Scientist: The target is a fimbrial protein from Escherichia coli: MLPDFPGSAEIPLGVYCSSEQKLSFYLSGATTDSARQVFANTAPDATKASGVGVSLMRNGKTLATGENVSLGTVNKSKVPLGLSATYGQTGNKVAAGAVQSVIGVTFIYE

The starting nanobody, numbered sequentially along its chain, is: QVQLQESGGGLVQPGGSLRLSCAASGTSSRLELMGWYRQAPGKERELVASINFNDSTYYAESVEGRFTISRDNVKNTLYLQMNSLKPEDTAMYYCRDEIHNSWGQGTQVTVSS

Computed backbone of the complex, before any changes:
């Protein structure tokens, strides 16, 4: 039996500007690993999965908090952020359950 | 920008308790996504606990059941209640505003007989 959700899920976030801007963004949030790539699972209560968190990928790479990601020129046409979510291991024993992470996206004018 | 100041650290015996506070000031940002980190000598800084905008929390396995993170958005203050302290909890403790990437200067916790 194959898992219903084996890999990653696209996040359909995009950005546009009323006037042409060069934009970048960086991720924020509490991470559990030294590479700052696995966001803590803050799902509520006893349904919470253990040992796993959320990572965000872009162009085949896992992003770290604080890492600058250039979007280039952004105008009135929506530019996708190009993010997808996957699971990352945060620790010892992994057990199934709910997964929820809160991740900030901060935009910077270049 | 947000400025953070920790307090409440000190010397405590094993099995004791401390409550750390992190007072936030600066812009009108609320304490929506906050964390407590610690760094022992010679080790990497590690996430101890975090709390998000809806009061959902994360705890590192090493402290779960012993530490409680909370916040008071009226006082703009983040707390860490530390119970059943062990020598391995000895570290400099920092609060962090995860949205603004702001760190406090830290407060020392030393657990020693």
């Amino acid at each position: 039996m194959l898992p219903d959700f084996p890999g990653s899920a696209e996040i359909p976030l995009g950005v546009y500007c009323s006037s042409e801007q060069k934009l970048s963004f960086y991720l924020s949030g509490a991470t559990t690993d030294s590479a700052r790539q696995v966001f803590a699972n803050t799902a509520p209560d006893a349904t919470k999965a253990s040992g796993v968190g959320v990572s965000l990928m872009r162009n085949g790479k896992t992003l770290a908090t604080g890492e600058n990601v250039s979007l280039g020129t952004v105008n009135k046409s929506k530019v996708p952020l190009g993010l997808s979510a996957t699971y990352g291991q945060t620790g010892n024993k992994v057990a199934a359950g709910a997964v929820q992470s809160v991740i900030g996206v901060t935009f910077i004018y270049e | 920008q947000v400025q953070l100041q920790e307090s409440g650290g000190g010397l405590v015996q094993p099995g004791g308790s401390l409550r750390l506070s992190c007072a936030a000031s600066g812009t009108s940002s609320r304490l929506e996504l906050m964390g407590w980190y610690r760094q022992a000598p010679g080790k990497e800084r590690e996430l101890v606990a975090s709390i998000n905008f809806n009061d959902s929390t994360y705890y590192a396995e090493s402290v779960e059941g012993r530490f409680t993170i909370s916040r008071d958005n009226v006082k703009n203050t983040l707390y860490l209640q530390m119970n059943s302290l062990k020598p391995e909890d000895t570290a400099m403790y920092y609060c962090r505003d995860e949205i603004h990437n702001s760190w406090g200067q830290g407060t020392q916790v030393t657990v020693s007989s």

Colleague: Every structure and outcome here is a model's prediction of the interface, and none is a laboratory measurement.

Scientist: What does E98S, in the nanobody's CDR3, do?

Colleague: Computed binding goes down sharply. In the parent, our best design so far, Glu98 lies against Gly29 and Ala30 in a target loop. With serine, the model cannot place the nanobody reliably. The shorter side chain may fail to reach that loop.

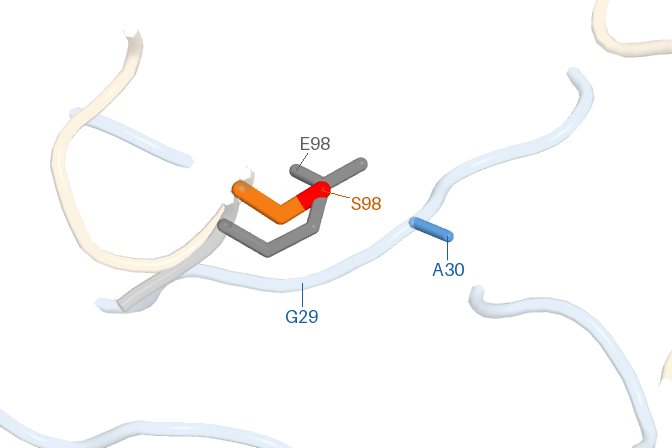
E98S beside target Gly29 and Ala30, with the old side chain in gray, the new one in orange and target residues in blue. Here and below, any dashes link polar atoms that lie close in one sampled model; a bond that most other predictions lack is treated as absent in the text.

Scientist: How about S50F+N52R, both in CDR2?

Colleague: That mutant is a much poorer predicted binder. The parent's Ser50 just grazes target Ala30 and Thr42, while its Asn52 hydrogen-bonds to Thr42 and rests on target Val102. No dependable binding arrangement emerges afterward. Both replacements are much larger, so crowding is plausible, but their effects cannot be separated.

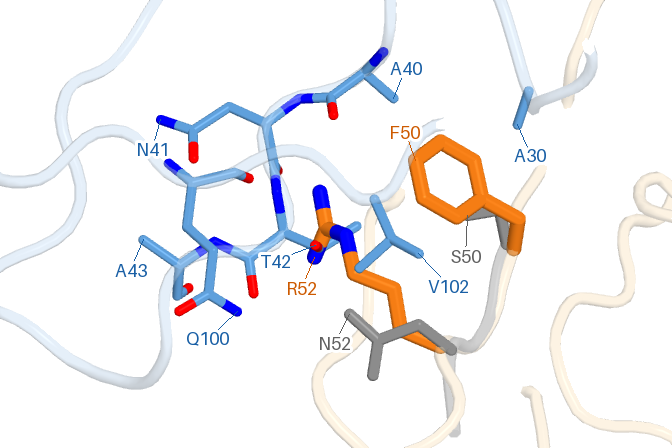
S50F+N52R overlaid on the parent's pose, near target Ala30, Thr42 and Val102.

Scientist: And I99L, in CDR3?

Colleague: It is predicted to stabilize the complex. The nanobody's Ile99 brushes target Tyr26 and Ser28, and Leu99, equally hydrophobic but differently branched, brushes Ser28 and Gly104. Farther away, framework Glu61 now leans on target Gly91 and hydrogen-bonds to the backbone of target Asn92. Leucine's own contacts are too light to explain much, so the gain may come from a small shift in how the nanobody sits. This mutant becomes the parent.

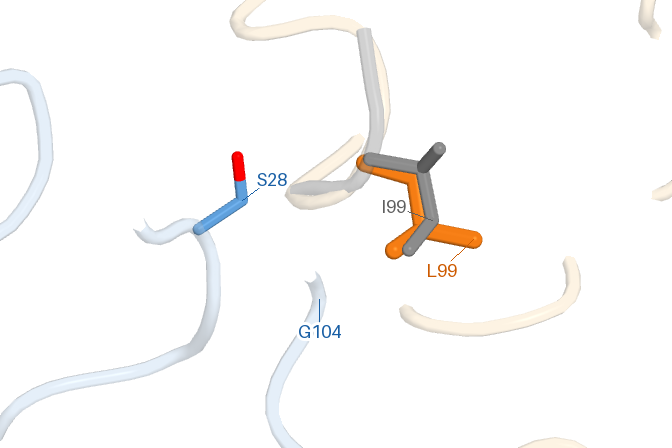
I99L next to target Ser28 and Gly104.

Scientist: What happens with N52R+N54I in CDR2?

Colleague: By the model, it is far less likely to bind. The parent's Asn54 only skims target Gln100, whereas its Asn52 holds the hydrogen bond to target Thr42. The mutant's position on the target is uncertain. Arginine appears in both unfavorable pairs, which casts suspicion on it, though it is never tested alone.

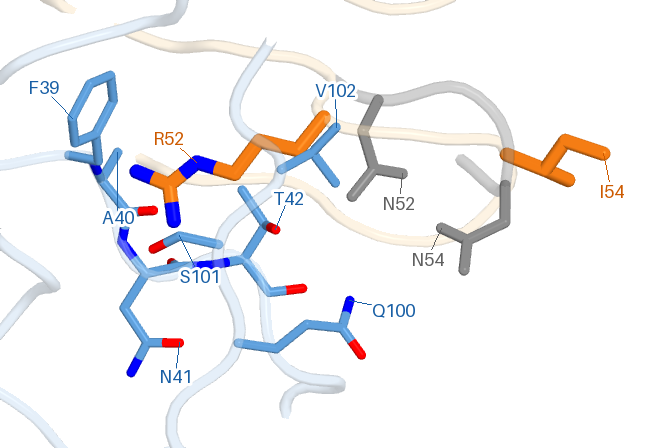
N52R+N54I superimposed on the parent's pose, with target Thr42, Gln100 and Val102.

Scientist: What does the model make of E98L?

Colleague: It predicts a strongly destabilized complex. Yet the nanobody's Leu98 sits against target Gly29 and Ala30 just as glutamate does, so the contacts do not explain the drop. Touching this loop seems insufficient, and glutamate's charge or shape may matter as well.

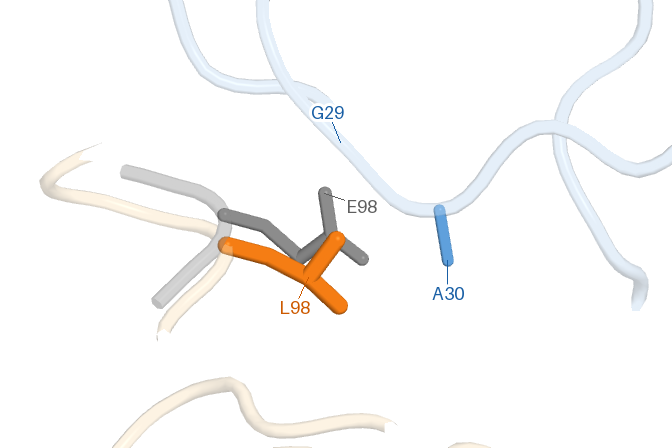
E98L alongside target Gly29 and Ala30.

Scientist: Next door in CDR3, what about L99R?

Colleague: Computed binding falls steeply. The parent's Leu99 makes only glancing contact with Ser28 and Gly104 on the target's strands, but with arginine the model finds no convincing placement. A long, positively charged side chain may be hard to accommodate where a compact hydrophobic one fits.

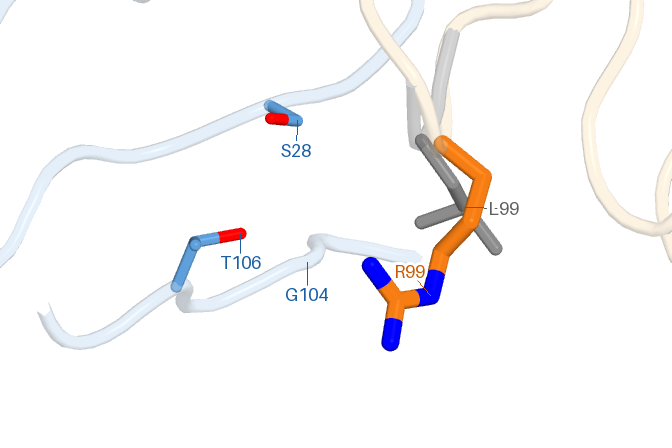
L99R mapped onto the parent's pose, near target Ser28, Gly104 and Thr106.

Scientist: How does Y58Q, in CDR2, fare?

Colleague: It makes a far poorer predicted binder. The nanobody's Tyr58 lies against target Thr32 and Ala40, and the glutamine mutant has no well-defined docking position. Glutamine can form hydrogen bonds, as tyrosine can, but it lacks the broad, flat ring that probably covers the methyl groups of those target residues.

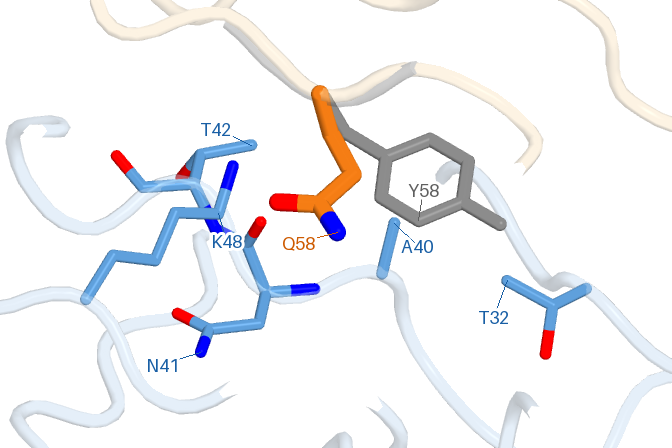
Y58Q overlaid on the parent's pose, with target Thr32, Ala40 and Lys48.

Scientist: What about F53M+T57S, also in CDR2?

Colleague: Computed binding goes up. The nanobody's Met53 rests on target Val102 as Phe53 does, so an aromatic ring is not required there. Its Ser57 keeps the backbone hydrogen bond that Thr57 makes to target Lys48, a bond that needs no particular side chain.

Scientist: Does anything shift around them?

Colleague: The nanobody's Asn52 now presses against target Thr42 and adds a hydrogen bond to its backbone, while the nanobody's Ser56 loosens its contact with that threonine. A flexible methionine and a smaller serine may let CDR2 settle differently, though neither change can be credited alone. Both join Leu99 in the new parent.

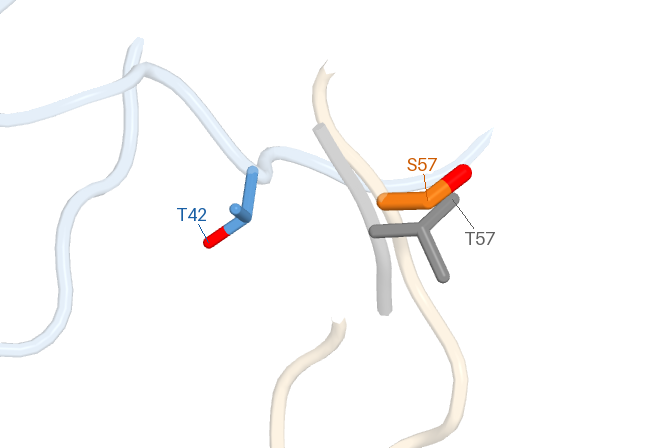
T57S shown with target Thr42.

Scientist: What does Y58A do to that parent?

Colleague: The mutant is much less likely to bind, by the model, which no longer settles on a complex. Alanine removes the ring that the nanobody's Tyr58 lays against target Thr32 and Ala40. With the glutamine result, this suggests that neither a small nonpolar group nor a flexible polar one replaces that surface.

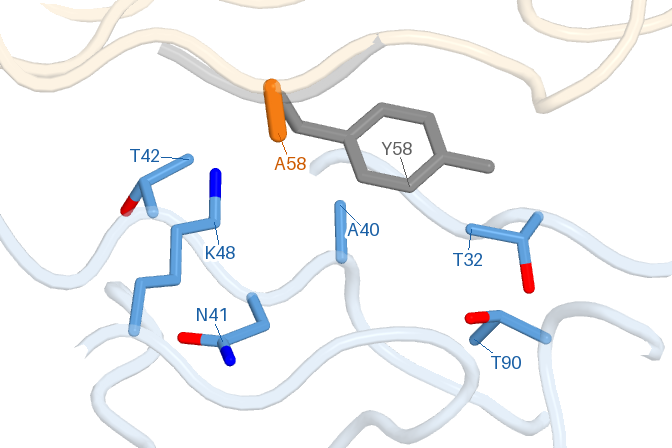
Y58A superimposed on the parent's pose, near target Thr32, Ala40 and Thr42.

Scientist: And the CDR2 pair N52S+Y58K?

Colleague: Together they are predicted to destabilize the complex severely. The parent's Asn52 hydrogen-bonds with target Thr42, and its Tyr58 covers target Thr32 and Ala40, but the mutant cannot be positioned with confidence. Serine may be too short to make the same bonds, and lysine trades a ring for a flexible, charged chain. Either could account for the loss.

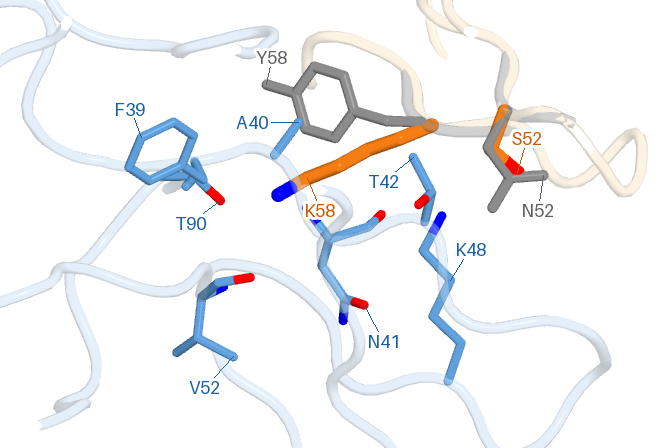
N52S+Y58K placed on the parent's pose, with target Ala40, Thr42 and Lys48.

Scientist: What comes of M53V+E98H, spanning CDR2 and CDR3?

Colleague: Computed binding drops a long way. The parent's Met53 meets target Val102 and its Glu98 meets target Gly29 and Ala30, while the mutant's contacts are unresolved. Valine has less reach than methionine, and histidine lacks glutamate's negative charge. Given the earlier changes at position 98, histidine could be enough, so this says little about valine.

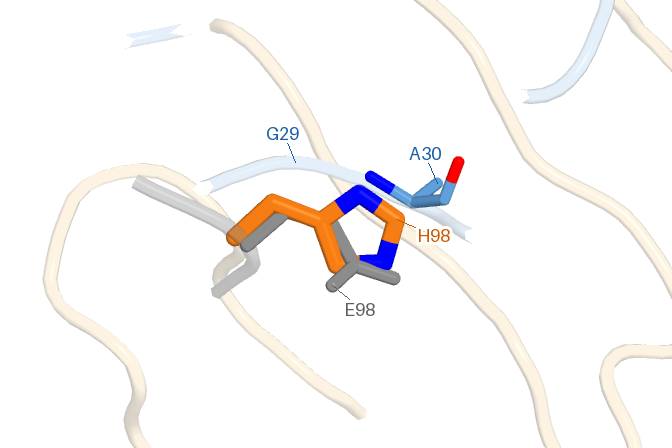
E98H next to target Gly29 and Ala30.

Scientist: What about E98S again, now with Met53, Ser57 and Leu99 in the nanobody?

Colleague: It is a much poorer predicted binder than the current parent. Glu98's contact with target Gly29 and Ala30 again gives way to an uncertain complex. The gains elsewhere apparently do not make that glutamate dispensable.

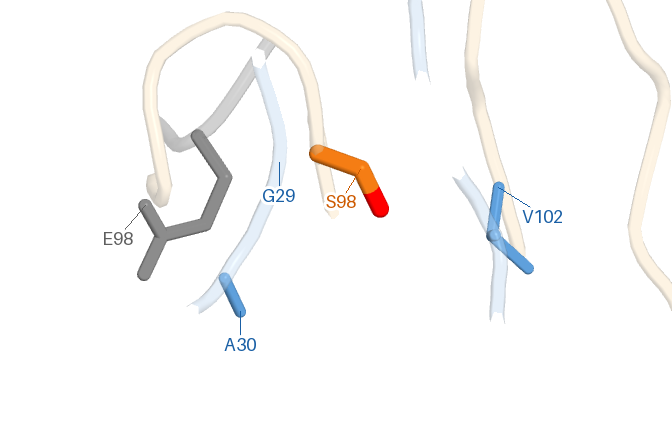
E98S with target Gly29, Ala30 and Val102.

Scientist: How does L33I+S50Q, in CDR1 and CDR2, turn out?

Colleague: The model rates it far less likely to bind and offers no trustworthy arrangement. The parent's Leu33 nestles against target Val102, and its Ser50 lies at the edge of target Ala30 and Thr42. Isoleucine branches closer to the backbone and may fit the valine less well, while glutamine may crowd the space around position 50. The pair does not tell us which matters.

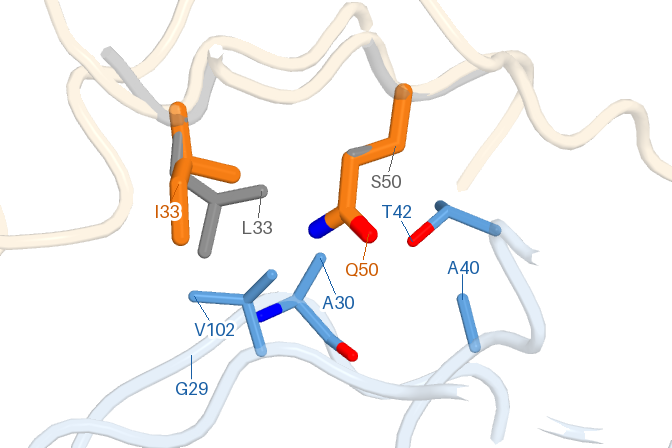
L33I+S50Q overlaid on the parent's pose, near target Ala30, Thr42 and Val102.

Scientist: And N52F by itself?

Colleague: Computed binding goes down heavily, and here the effect belongs to position 52 alone. The nanobody's Asn52 fits against target Thr42 with hydrogen bonds that include one to its backbone. Phenylalanine's side chain cannot form those bonds, and the model finds no clear way to dock the mutant. This spot seems to need a compact polar group more than hydrophobic bulk.

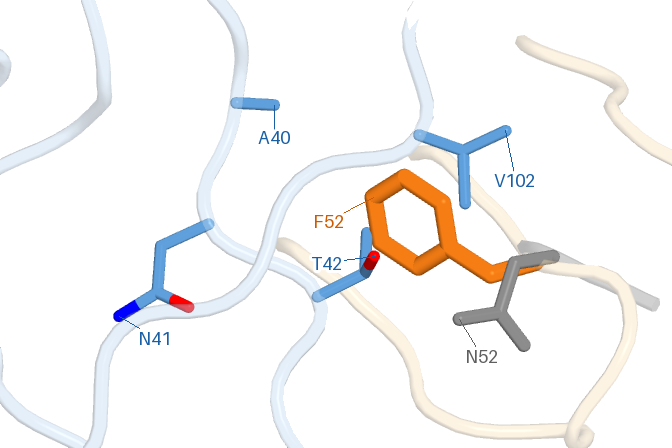
N52F mapped onto the parent's pose, with target Ala40, Asn41, Thr42 and Val102.

Scientist: What is the result for N52G+E98Q?

Colleague: The complex is predicted to be greatly destabilized, and its geometry is left in doubt. Glycine removes the nanobody side chain that engages target Thr42. Glutamine keeps roughly the shape Glu98 presents to target Gly29 and Ala30, but without the charge. That would be a useful test of charge alone, except that losing Asn52 could explain the whole drop.

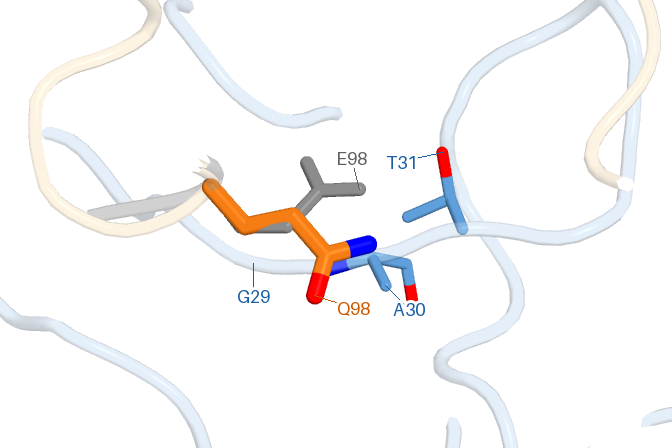
E98Q beside target Gly29, Ala30 and Thr31.

Scientist: What about R96Q+L99N, both in CDR3?

Colleague: This is a far poorer predicted binder, with no reliable placement. The parent's Arg96 only grazes target Gly29, and its Leu99 skims target Ser28 and Gly104, so direct contacts explain little. Removing a charge and a hydrophobic side chain together might alter the shape of CDR3, which also carries Glu98.

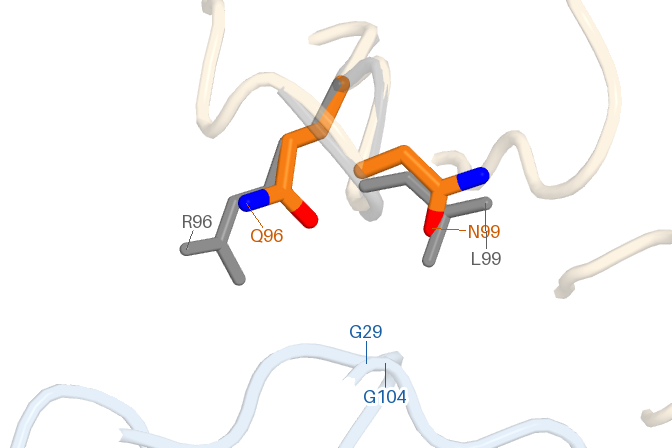
R96Q+L99N superimposed on the parent's pose, near target Gly29 and Gly104.

Scientist: And S56R, in CDR2?

Colleague: It is much less likely to bind, according to the model. The parent's Ser56 sits lightly beside target Thr42, Ala43 and Pro44, and with arginine the docking becomes uncertain. A large, charged side chain may disturb the nanobody's neighboring Asn52 on Thr42. Light contact evidently does not guarantee spare room.

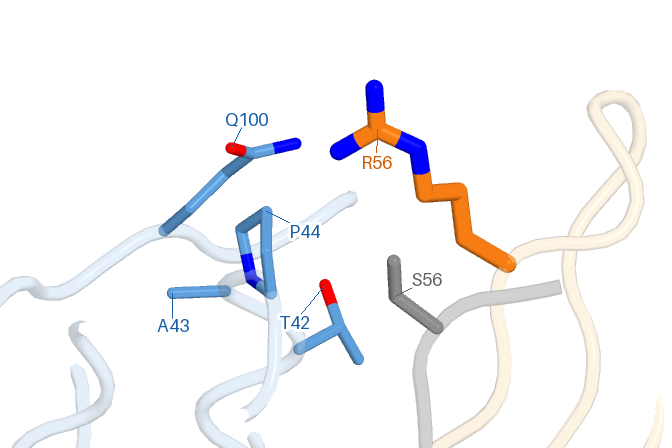
S56R with target Thr42, Ala43, Pro44 and Gln100.

Scientist: Which design comes out best overall?

Colleague: The one carrying F53M+T57S+I99L. It is a far better predicted binder than the starting nanobody, and the model is confident about its interface. Its sequence is: QVQLQESGGGLVQPGGSLRLSCAASGTSSRLELMGWYRQAPGKERELVASINMNDSSYYAESVEGRFTISRDNVKNTLYLQMNSLKPEDTAMYYCRDELHNSWGQGTQVTVSS

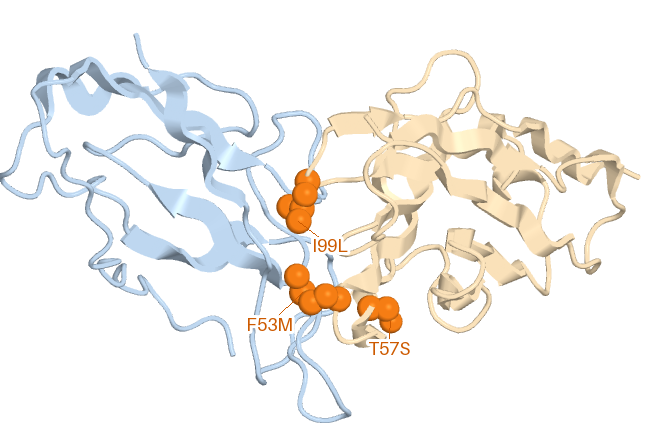
The whole final complex, with the target in pale blue, the nanobody in pale orange and the side chains that differ from the start as orange spheres.

Scientist: So what does this target want from a binder?

Colleague: The predictions favor a close fit to its loops, carried mainly by three nanobody residues. Asn52 supplies a compact amide that hydrogen-bonds to target Thr42. Tyr58 lays an aromatic ring on target Thr32 and Ala40. Glu98 meets target Gly29 and Ala30, where neither serine nor leucine substitutes for it.

Around these, the favored design has hydrophobic Leu33 and Met53 on target Val102, and framework Leu47 on target Ala30. The backbone of its Ser57 hydrogen-bonds to target Lys48. Its framework Glu61 lies against target Gly91 and Lys93 and hydrogen-bonds to the backbone of target Asn92 and Lys93. At nanobody position 99, leucine is preferred to isoleucine.

Scientist: And what should a designer avoid?

Colleague: The predictions argue against replacing the nanobody's Asn52, Tyr58 or Glu98, and against arginine at its positions 56 and 99. Larger residues at position 50 also look risky, although they appear only in paired changes. What the model favors here is conservative change beside the main contacts, with those contacts left intact.